Redesigning a minibinder against a DUF5666 domain protein, one round at a time

The surface at stake is a patch of exposed β-strands and the loops around them. Its strands offer greasy side chains (Leu48, Trp75), positive ones (Arg33, Arg77) and the polar His47. Proline-rich loops, including Thr49, Pro50, Pro68 and Leu70, border the patch, and the acidic Asp129 lies in another strand. The target is a DUF5666 domain-containing protein from a Deltaproteobacteria bacterium, and the binder is a 94-residue helical minibinder. Its long last helix, helix 4, covers much of this surface, helped by helix 2 and the loop before it.

Everything here, structures and binding outcomes alike, was computed, and nothing was measured in a laboratory. Each design was made from the template, meaning the best design up to that point, and replaced it only if predicted to bind better.

Target sequence: MSRALPLILALFCLACAPRARVQGVLLSDDQGRLELVEPEGKSTRVHLTPTSAALTALEECTVAVTGPKLGRGVWARDWEVLTAADGSAPFVGRLELRGSNILLHDRQTGSMLMLSPESAAPLAPFNGDIILVIGFVEGPNLIRVMGWRVLEDLP
Starting binder, the first template: MRAGEELFRAFVKIYREGNKKYGLYNEQDLEEYAEVFKEFSEEDLRRVVRAFERLERAYEEGGSREEIRRAFREFIEAQTEAFDRALAKLARRQ

Here is the predicted structure of the unmutated complex.
């Protein structure tokens, strides 16, 4: 018996629910539930998972969300920002802890951005990693972190 | 009687409070999630709970940076895999 046959069957058994890609303006209702509003006015409920929790900081952005669609909702496995909204912005860079400061080496500009300590405390274990931070600019090179995702782990 | 019921309650608490602690929580009503959580296997529930406990222990006891990062990654992965499997089950019933 070929050992490759059981592996091939195992790969087929990992087939998941069909994924949908939905894009639109990300809005919240009066209870804080997220939805994507498409240009035609159709809306799709967005359910967050741990990989998409950052979407809560992307209200009013135009985003694309990818994941299983069940009923009228999409369970967000992945996302991308198509058009940024005013007031919050994505920053990508290497995280550096320097004393009590938590810094992000912004890849796009090369600037050193300070992350507000209280909002960035959960990031401390990822020193040296490349992360995506979504946050508000609160001062010169100071970002209040609203959401984040590790893009690349240190070896 | 049920280790399964205690395990499920532990998972729900982790999902609400533990995920919030690590920036993975949303404010959404858990009622919509309950039908998905009910499809989590006991193995998946245990994997999430154990991953959270390891993360909390590593953080509290001053674990190495590598240990903390591994525990955090495993915590996210366990939840993601549980969601993938549960949603696949629900999709087949529709």
């Amino acid at each position: 018996m070929s050992r490759a046959l059981p592996l091939i069957l195992a790969l087929f058994c990992l087939a998941c629910a069909p994924r949908a890609r939905v894009q639109g303006v990300l809005l919240s209702d009066d209870q804080g539930r997220l939805e994507l509003v498409e240009p035609e006015g159709k809306s799709t409920r967005v359910h967050l998972t741990p990989t998409s929790a950052a979407l809560t900081a992307l209200e009013e952005c135009t985003v694309a969300v990818t994941g299983p669609k069940l009923g009228r909702g999409v369970w967000a496995r992945d996302w991308e920002v198509l058009t940024a909204a005013d007031g919050s912005a994505p920053f990508v860079g290497r995280l550096e802890l320097r004393g009590s400061n938590i810094l992000l080496h912004d890849r796009q500009t090369g600037s050193m951005l300070m992350l507000s300590p209280e909002s960035a405390a959960p990031l401390a274990p990822f020193n040296g990693d490349i992360i995506l931070v979504i946050g508000f600019v609160e001062g010169p090179n100071l970002i209040r972190v609203m959401g984040w995702r590790v893009l690349e782990d240190l070896p | 009687m049920r280790a399964g019921e205690e395990l499920f309650r532990a998972f729900v608490k982790i999902y609400r409070e533990g995920n919030k602690k690590y920036g993975l929580y949303n404010e959404q009503d858990l009622e919509e999630y309950a039908e998905v959580f009910k499809e989590f296997s006991e193995e998946d529930l245990r994997r999430v709970v154990r991953a959270f406990e390891r993360l909390e222990r590593a953080y509290e006891e001053g674990g190495s940076r590598e240990e903390i990062r591994r525990a955090f990654r495993e915590f996210i992965e366990a939840q993601t895999e549980a969601f993938d499997r549960a949603l696949a089950k629900l999709a087949r019933r529709q």

1. The first design carried Asp29Leu, in the loop before helix 2. Its predicted binding was far worse than the template's, so the template stayed. Asp29 had formed a salt bridge with the target's Arg33. Leucine has no charge to offer that arginine, which probably explains much of the loss. The modelled variant did not settle reliably on the target, so no new contacts can be read.

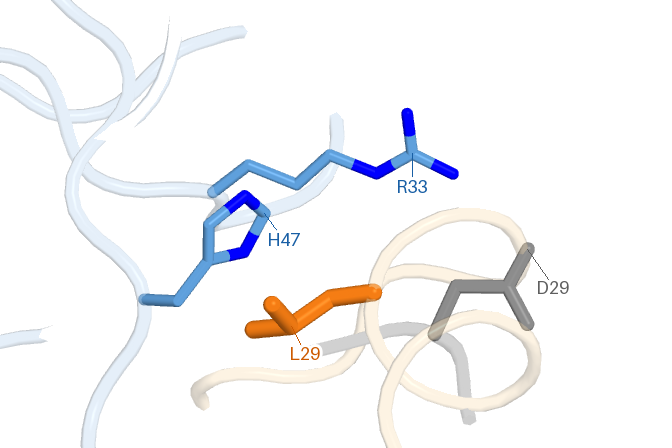
Asp29Leu in the binder, old side chain gray and new one orange, near the target's Arg33 and His47 in blue. Each close-up shows one of several predicted models, with close polar atoms joined by dashes; the text follows the consensus of the predictions, so the two can differ.

2. Next came Gln28Leu + Phe72Gly + Phe83Met + Asp84Ala, one in the loop and three on helix 4. Entry for this set against the target: a large predicted regression from the template, which was kept. Gln28 had lain against Arg33 and hydrogen-bonded to the backbone of Val46. Phe72 had covered Phe126 and Trp148, Phe83 had sat among Thr49, Pro50 and Trp75, and Asp84 had paired with Arg77. The set removed aromatic surface and a charge together, a likely cause, but the individual shares cannot be separated.

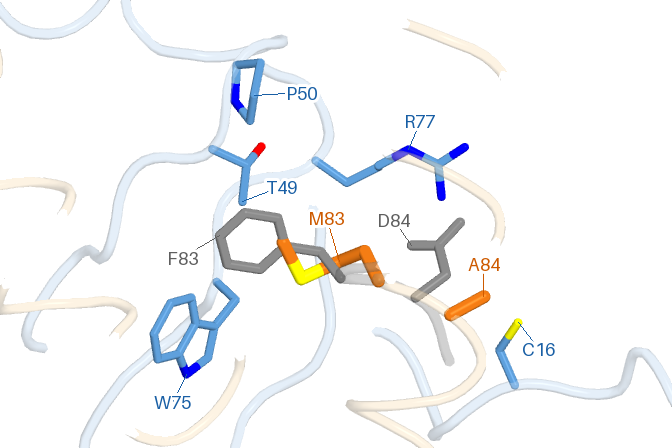
Phe83Met and Asp84Ala in the binder, near the target's Thr49, Pro50, Trp75 and Arg77.

3. This design combined Tyr33Arg on helix 2 with Phe72Leu + Phe83Ser + Asp84Ser on helix 4. In summary, a severe setback by prediction, and the template stood. Tyr33 had hydrogen-bonded to the backbone of Leu48 and rested on Trp75, close to where Phe83 also met that tryptophan. Arginine and serine are poor substitutes for aromatic rings beside a greasy surface, which may be why the modelled complex lost its definition. Which mutation mattered most is unknown.

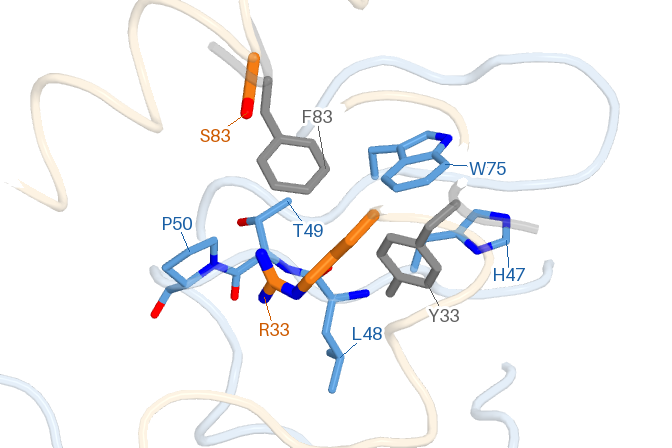
Tyr33Arg and Phe83Ser in the binder, near the target's Leu48, Thr49, Pro50 and Trp75.

4. Here the set was Gly18Ala + Asp29Glu + Asp84Glu + Leu87Phe. As far as binding the target goes, it was predicted to be strongly detrimental, and the template did not change. Gly18, in a loop, had no lasting contact with the target. The two acids kept their charge but grew longer, opposite Arg33 and Arg77, while Leu87, which had nestled against Pro68, Leu70 and Trp75, became a bulkier ring. Added size in a close-fitting interface is a plausible cause, though the set does not show where it hurt.

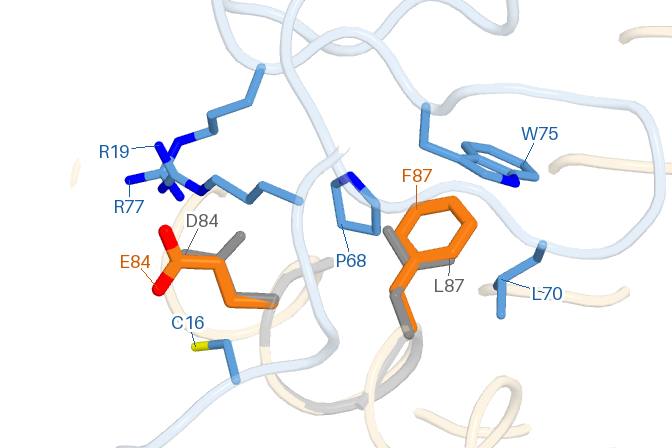
Leu87Phe and Asp84Glu in the binder, near the target's Pro68, Leu70, Trp75 and Arg77.

5. Ala91Trp, near the end of helix 4, was made alone. Its predicted binding worsened greatly, leaving the template as it was. Ala91 had rested against the target's Ala17, small side chain against small side chain. Tryptophan is far larger, and there was probably no room for it without pushing the surfaces apart. No dependable placement emerged from the model.

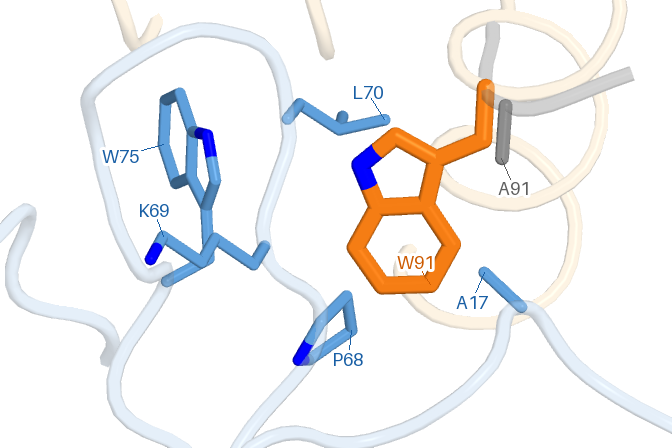
Ala91Trp in the binder, near the target's Ala17, Pro68, Lys69 and Leu70.

6. Tyr33Arg returned, now with Arg65Glu + Phe72Tyr + Arg73Val on helix 4. Entry for the set: another large regression from the template in the predictions, so nothing was carried forward. Besides the contacts of Tyr33 and Phe72, Arg65 had hydrogen-bonded to the backbone of Asn127, and Arg73 had formed a salt bridge with Asp153. The set reversed one positive charge and erased another, which likely hurt near acidic target residues. No single mutation can be blamed.

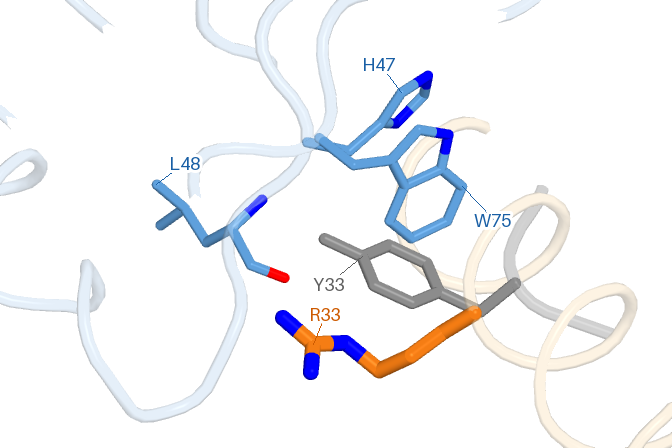
Tyr33Arg in the binder, near the target's His47, Leu48 and Trp75.

7. Arg73Lys, on helix 4, was a single swap. In summary, a neutral change by prediction: the design ranked about level with the template, which was retained. Arginine had paired with the target's Asp153, and lysine made the same salt bridge. Both side chains are long and positively charged, which probably explains the tie.

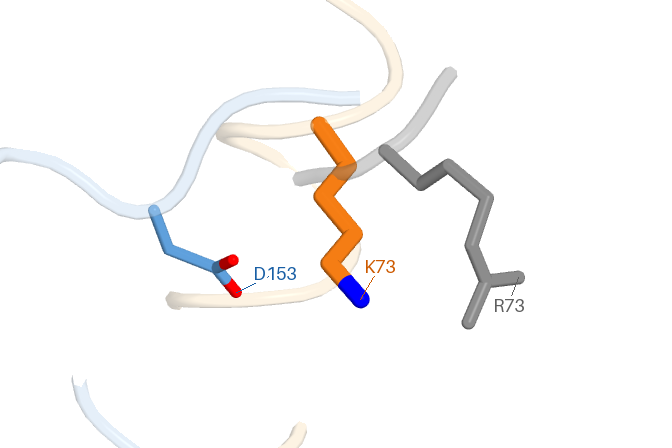
Arg73Lys in the binder, near the target's Asp153.

8. Tyr33Phe, on helix 2, removed a single hydroxyl group. As far as binding the target goes, it was predicted to be highly detrimental, and the template was kept. Phenylalanine retains the ring that lay on Trp75 but cannot make the side-chain hydrogen bond to the backbone of Leu48. Losing that bond is the likeliest reason, although the variant's own pose was too uncertain to confirm it.

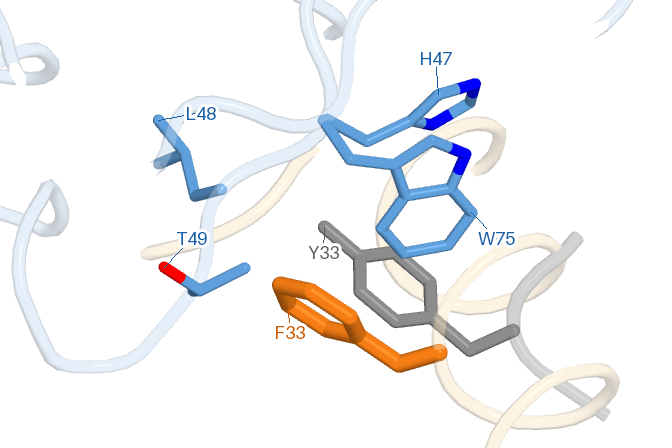
Tyr33Phe in the binder, near the target's Leu48, Thr49 and Trp75.

9. Val49Phe sits on helix 3, away from the target. Its predicted binding improved greatly, and it became the new template. Neither valine nor phenylalanine held a lasting contact with the target. Elsewhere, Ile68 of the binder came to rest on Pro155, while the Arg73 salt bridge with Asp153 and the contact between Leu87 and Leu70 disappeared. These mixed shifts do not explain so large a gain. Perhaps the larger ring steadies the binder's own fold, but that is a guess.

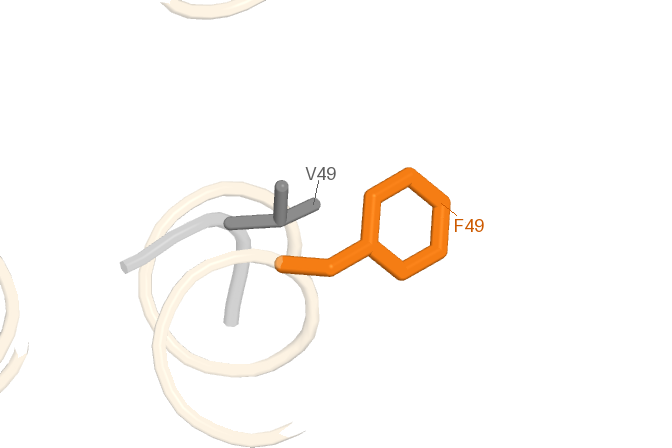
Val49Phe on helix 3 of the binder, with no target residue close enough to be drawn.

10. Built on Val49Phe, this design added Arg2Ser + Ile14Leu + Lys20Leu + Gly23Asn, spread over helix 1 and its neighboring loops. Entry for the set: a plain predicted improvement on the template, so all four mutations were carried forward. Only position 23 came near the target, grazing Ala53 both before and after. Meanwhile Asp84 lost a salt bridge with the target's Arg19. The contacts leave the gain unexplained, and it belongs to the set as a whole.

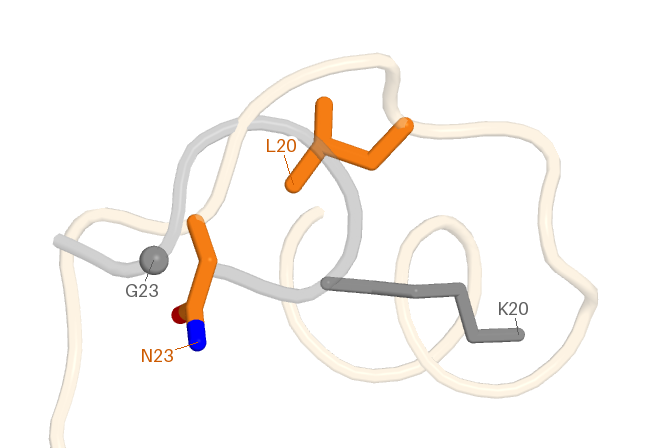
Gly23Asn and Lys20Leu in the binder, with no target residue close enough to be drawn.

11. Leu87Arg, on helix 4, was tested alone. In summary, a major setback by prediction, and the template held. Leu87 now lay against the target's Pro68 and Trp75, a greasy setting. Arginine brings a charge there, with the target's own Arg77 nearby, which is probably why it was so poorly tolerated.

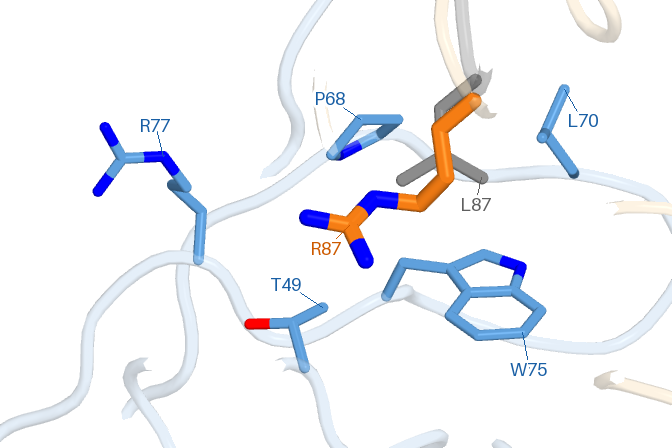
Leu87Arg in the binder, near the target's Pro68, Leu70, Trp75 and Arg77.

12. The next set was Tyr15Phe + Asn26Pro + Glu31Asp + Leu90Ala. As far as binding the target goes, it was predicted to be strongly detrimental, and none of it was kept. This time the binding pose remained readable. Asn26 had lain on Leu48, and proline only grazed it. Nearby, Gln28 lost touch with Gly32, Asp29 lost its hydrogen bond to His47, and Glu32 moved off Trp75. In exchange, Tyr25 reached Thr49 and Pro50, and Ala90 settled on Leu70, which Leu90 had merely brushed. Positions 15 and 31 touched nothing on the target in either design. Rigid proline may have disturbed the loop, but the set does not isolate it.

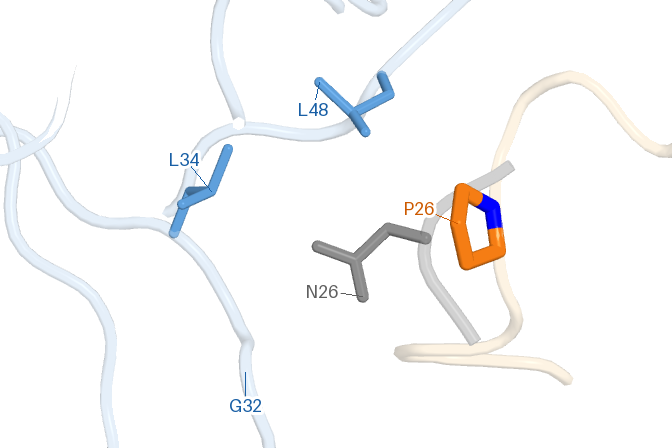
Asn26Pro in the binder, near the target's Gly32, Leu34 and Leu48.

13. Asp29Leu came back, joined by Arg65Gln + Phe72Met + Leu87Val. Its predicted binding was far worse than the template's, which was left in place. In this template Asp29 hydrogen-bonded to His47, Arg65 to the backbone of Asn127, Phe72 covered Leu154 and Pro155, and Leu87 met Pro68 and Trp75. The set gave up two charges along with hydrophobic bulk, a likely reason for the drop, though its parts cannot be ranked.

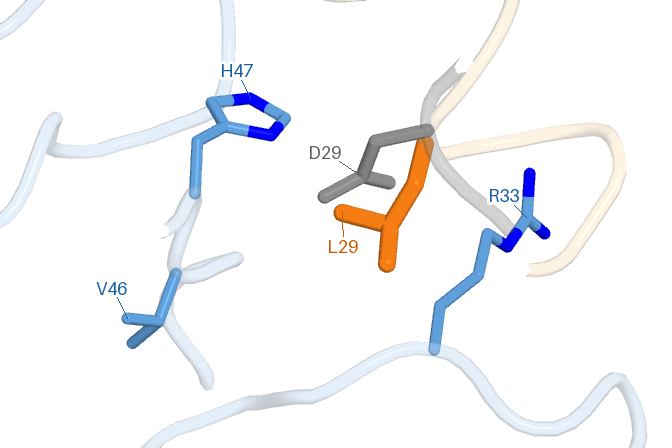
Asp29Leu in the binder, near the target's Arg33, Val46 and His47.

14. Gly62Ala, in the loop before helix 4, was a single small change. Entry for this mutation: no real predicted difference from the template, which stayed. Position 62 did not touch the target with either residue. Gln28 gained a hydrogen bond to the backbone of Gln31, and Thr80 reached Arg77, while Arg69 lost its hydrogen bond to the backbone of Pro155. These gains and losses may simply have offset each other.

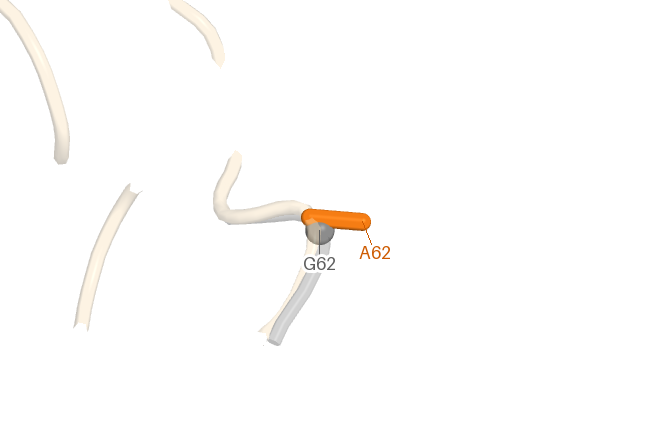
Gly62Ala in the binder, with no target residue close enough to be drawn.

15. This design carried Glu32Gln + Arg69Lys + Leu87Val + Leu90Lys. In summary, a severe predicted setback, with the template unchanged. Glu32 had rested on His47 and Trp75. Arg69 had paired with Asp129, hydrogen-bonded to the backbones of Asn127 and Pro155, and lain against Leu154. Lysine keeps the positive charge but has fewer hydrogen-bonding groups than arginine, so it may not have covered all those roles. The other mutations could have contributed as well.

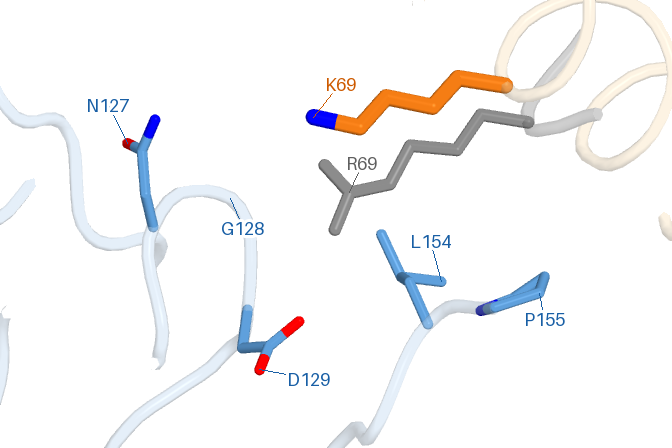
Arg69Lys in the binder, near the target's Asn127, Asp129, Leu154 and Pro155.

16. Then came Glu32Arg + Tyr59Phe + Arg65Leu + Ala88Ser. As far as binding the target goes, the set was predicted to be heavily detrimental, and the template survived. Glu32 had the contacts just described, Tyr59 had touched Pro155, Arg65 had held the backbone of Asn127, and Ala88 had rested on Ala17. Leucine cannot make Arg65's hydrogen bond, one probable contributor among several that remain tangled together.

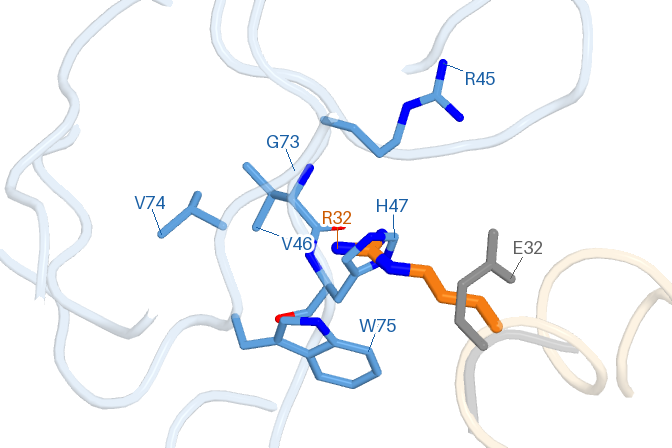
Glu32Arg in the binder, near the target's Arg45, His47 and Trp75.

17. Asp84Glu, on helix 4, was made alone. Its predicted binding was worse than the template's, plainly but not drastically, so it was not adopted. Aspartate had paired with the target's Arg77. Glutamate kept that pairing and added a salt bridge with Arg19, so the contacts do not explain the decline. The longer, more flexible side chain may carry a cost that they do not show.

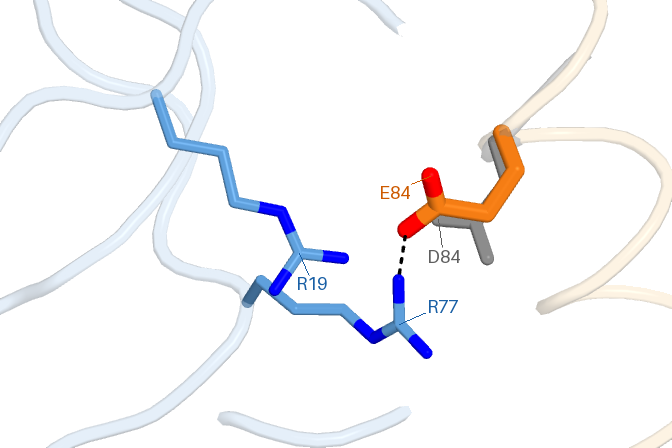
Asp84Glu in the binder, near the target's Arg19 and Arg77.

The best design was therefore the one from the tenth round, carrying Val49Phe + Arg2Ser + Ile14Leu + Lys20Leu + Gly23Asn. It was predicted to bind far better than the starting design.

Final binder: MSAGEELFRAFVKLYREGNLKYNLYNEQDLEEYAEVFKEFSEEDLRRVFRAFERLERAYEEGGSREEIRRAFREFIEAQTEAFDRALAKLARRQ

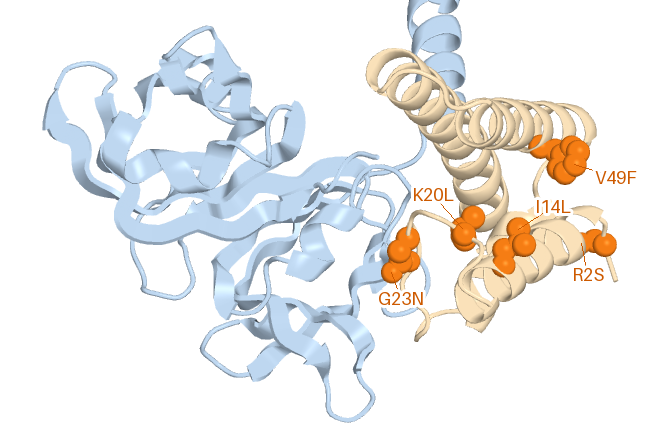
The whole final complex, target in pale blue and binder in pale orange, with the side chains that differ from the start shown as orange spheres.

What does this target want from a binder? The predictions favor a tyrosine at position 33, with both its ring on Trp75 and its hydroxyl; phenylalanine alone was not enough. They favor an acid at 29, facing Arg33 and His47, since leucine failed there by itself. At 84, opposite Arg77, aspartate was preferred to the longer glutamate. Position 87, against Pro68 and Trp75, calls for a greasy side chain and not a charged one; leucine outlasted phenylalanine and valine, but those were tested only in sets. Position 91, beside Ala17, should stay small.

Other preferences are less certain because the mutations came in groups. Aromatic rings at 72 and 83, arginines at 65 and 69, and glutamate at 32 all look worth keeping. At 73, lysine served as well as arginine.

The predicted gains came from positions with little or no contact with the target, most clearly Val49Phe. The predictions therefore favor leaving the main contacts alone and looking for improvement in the binder's supporting framework, while avoiding oversized side chains, lost charges and charges placed against greasy surface.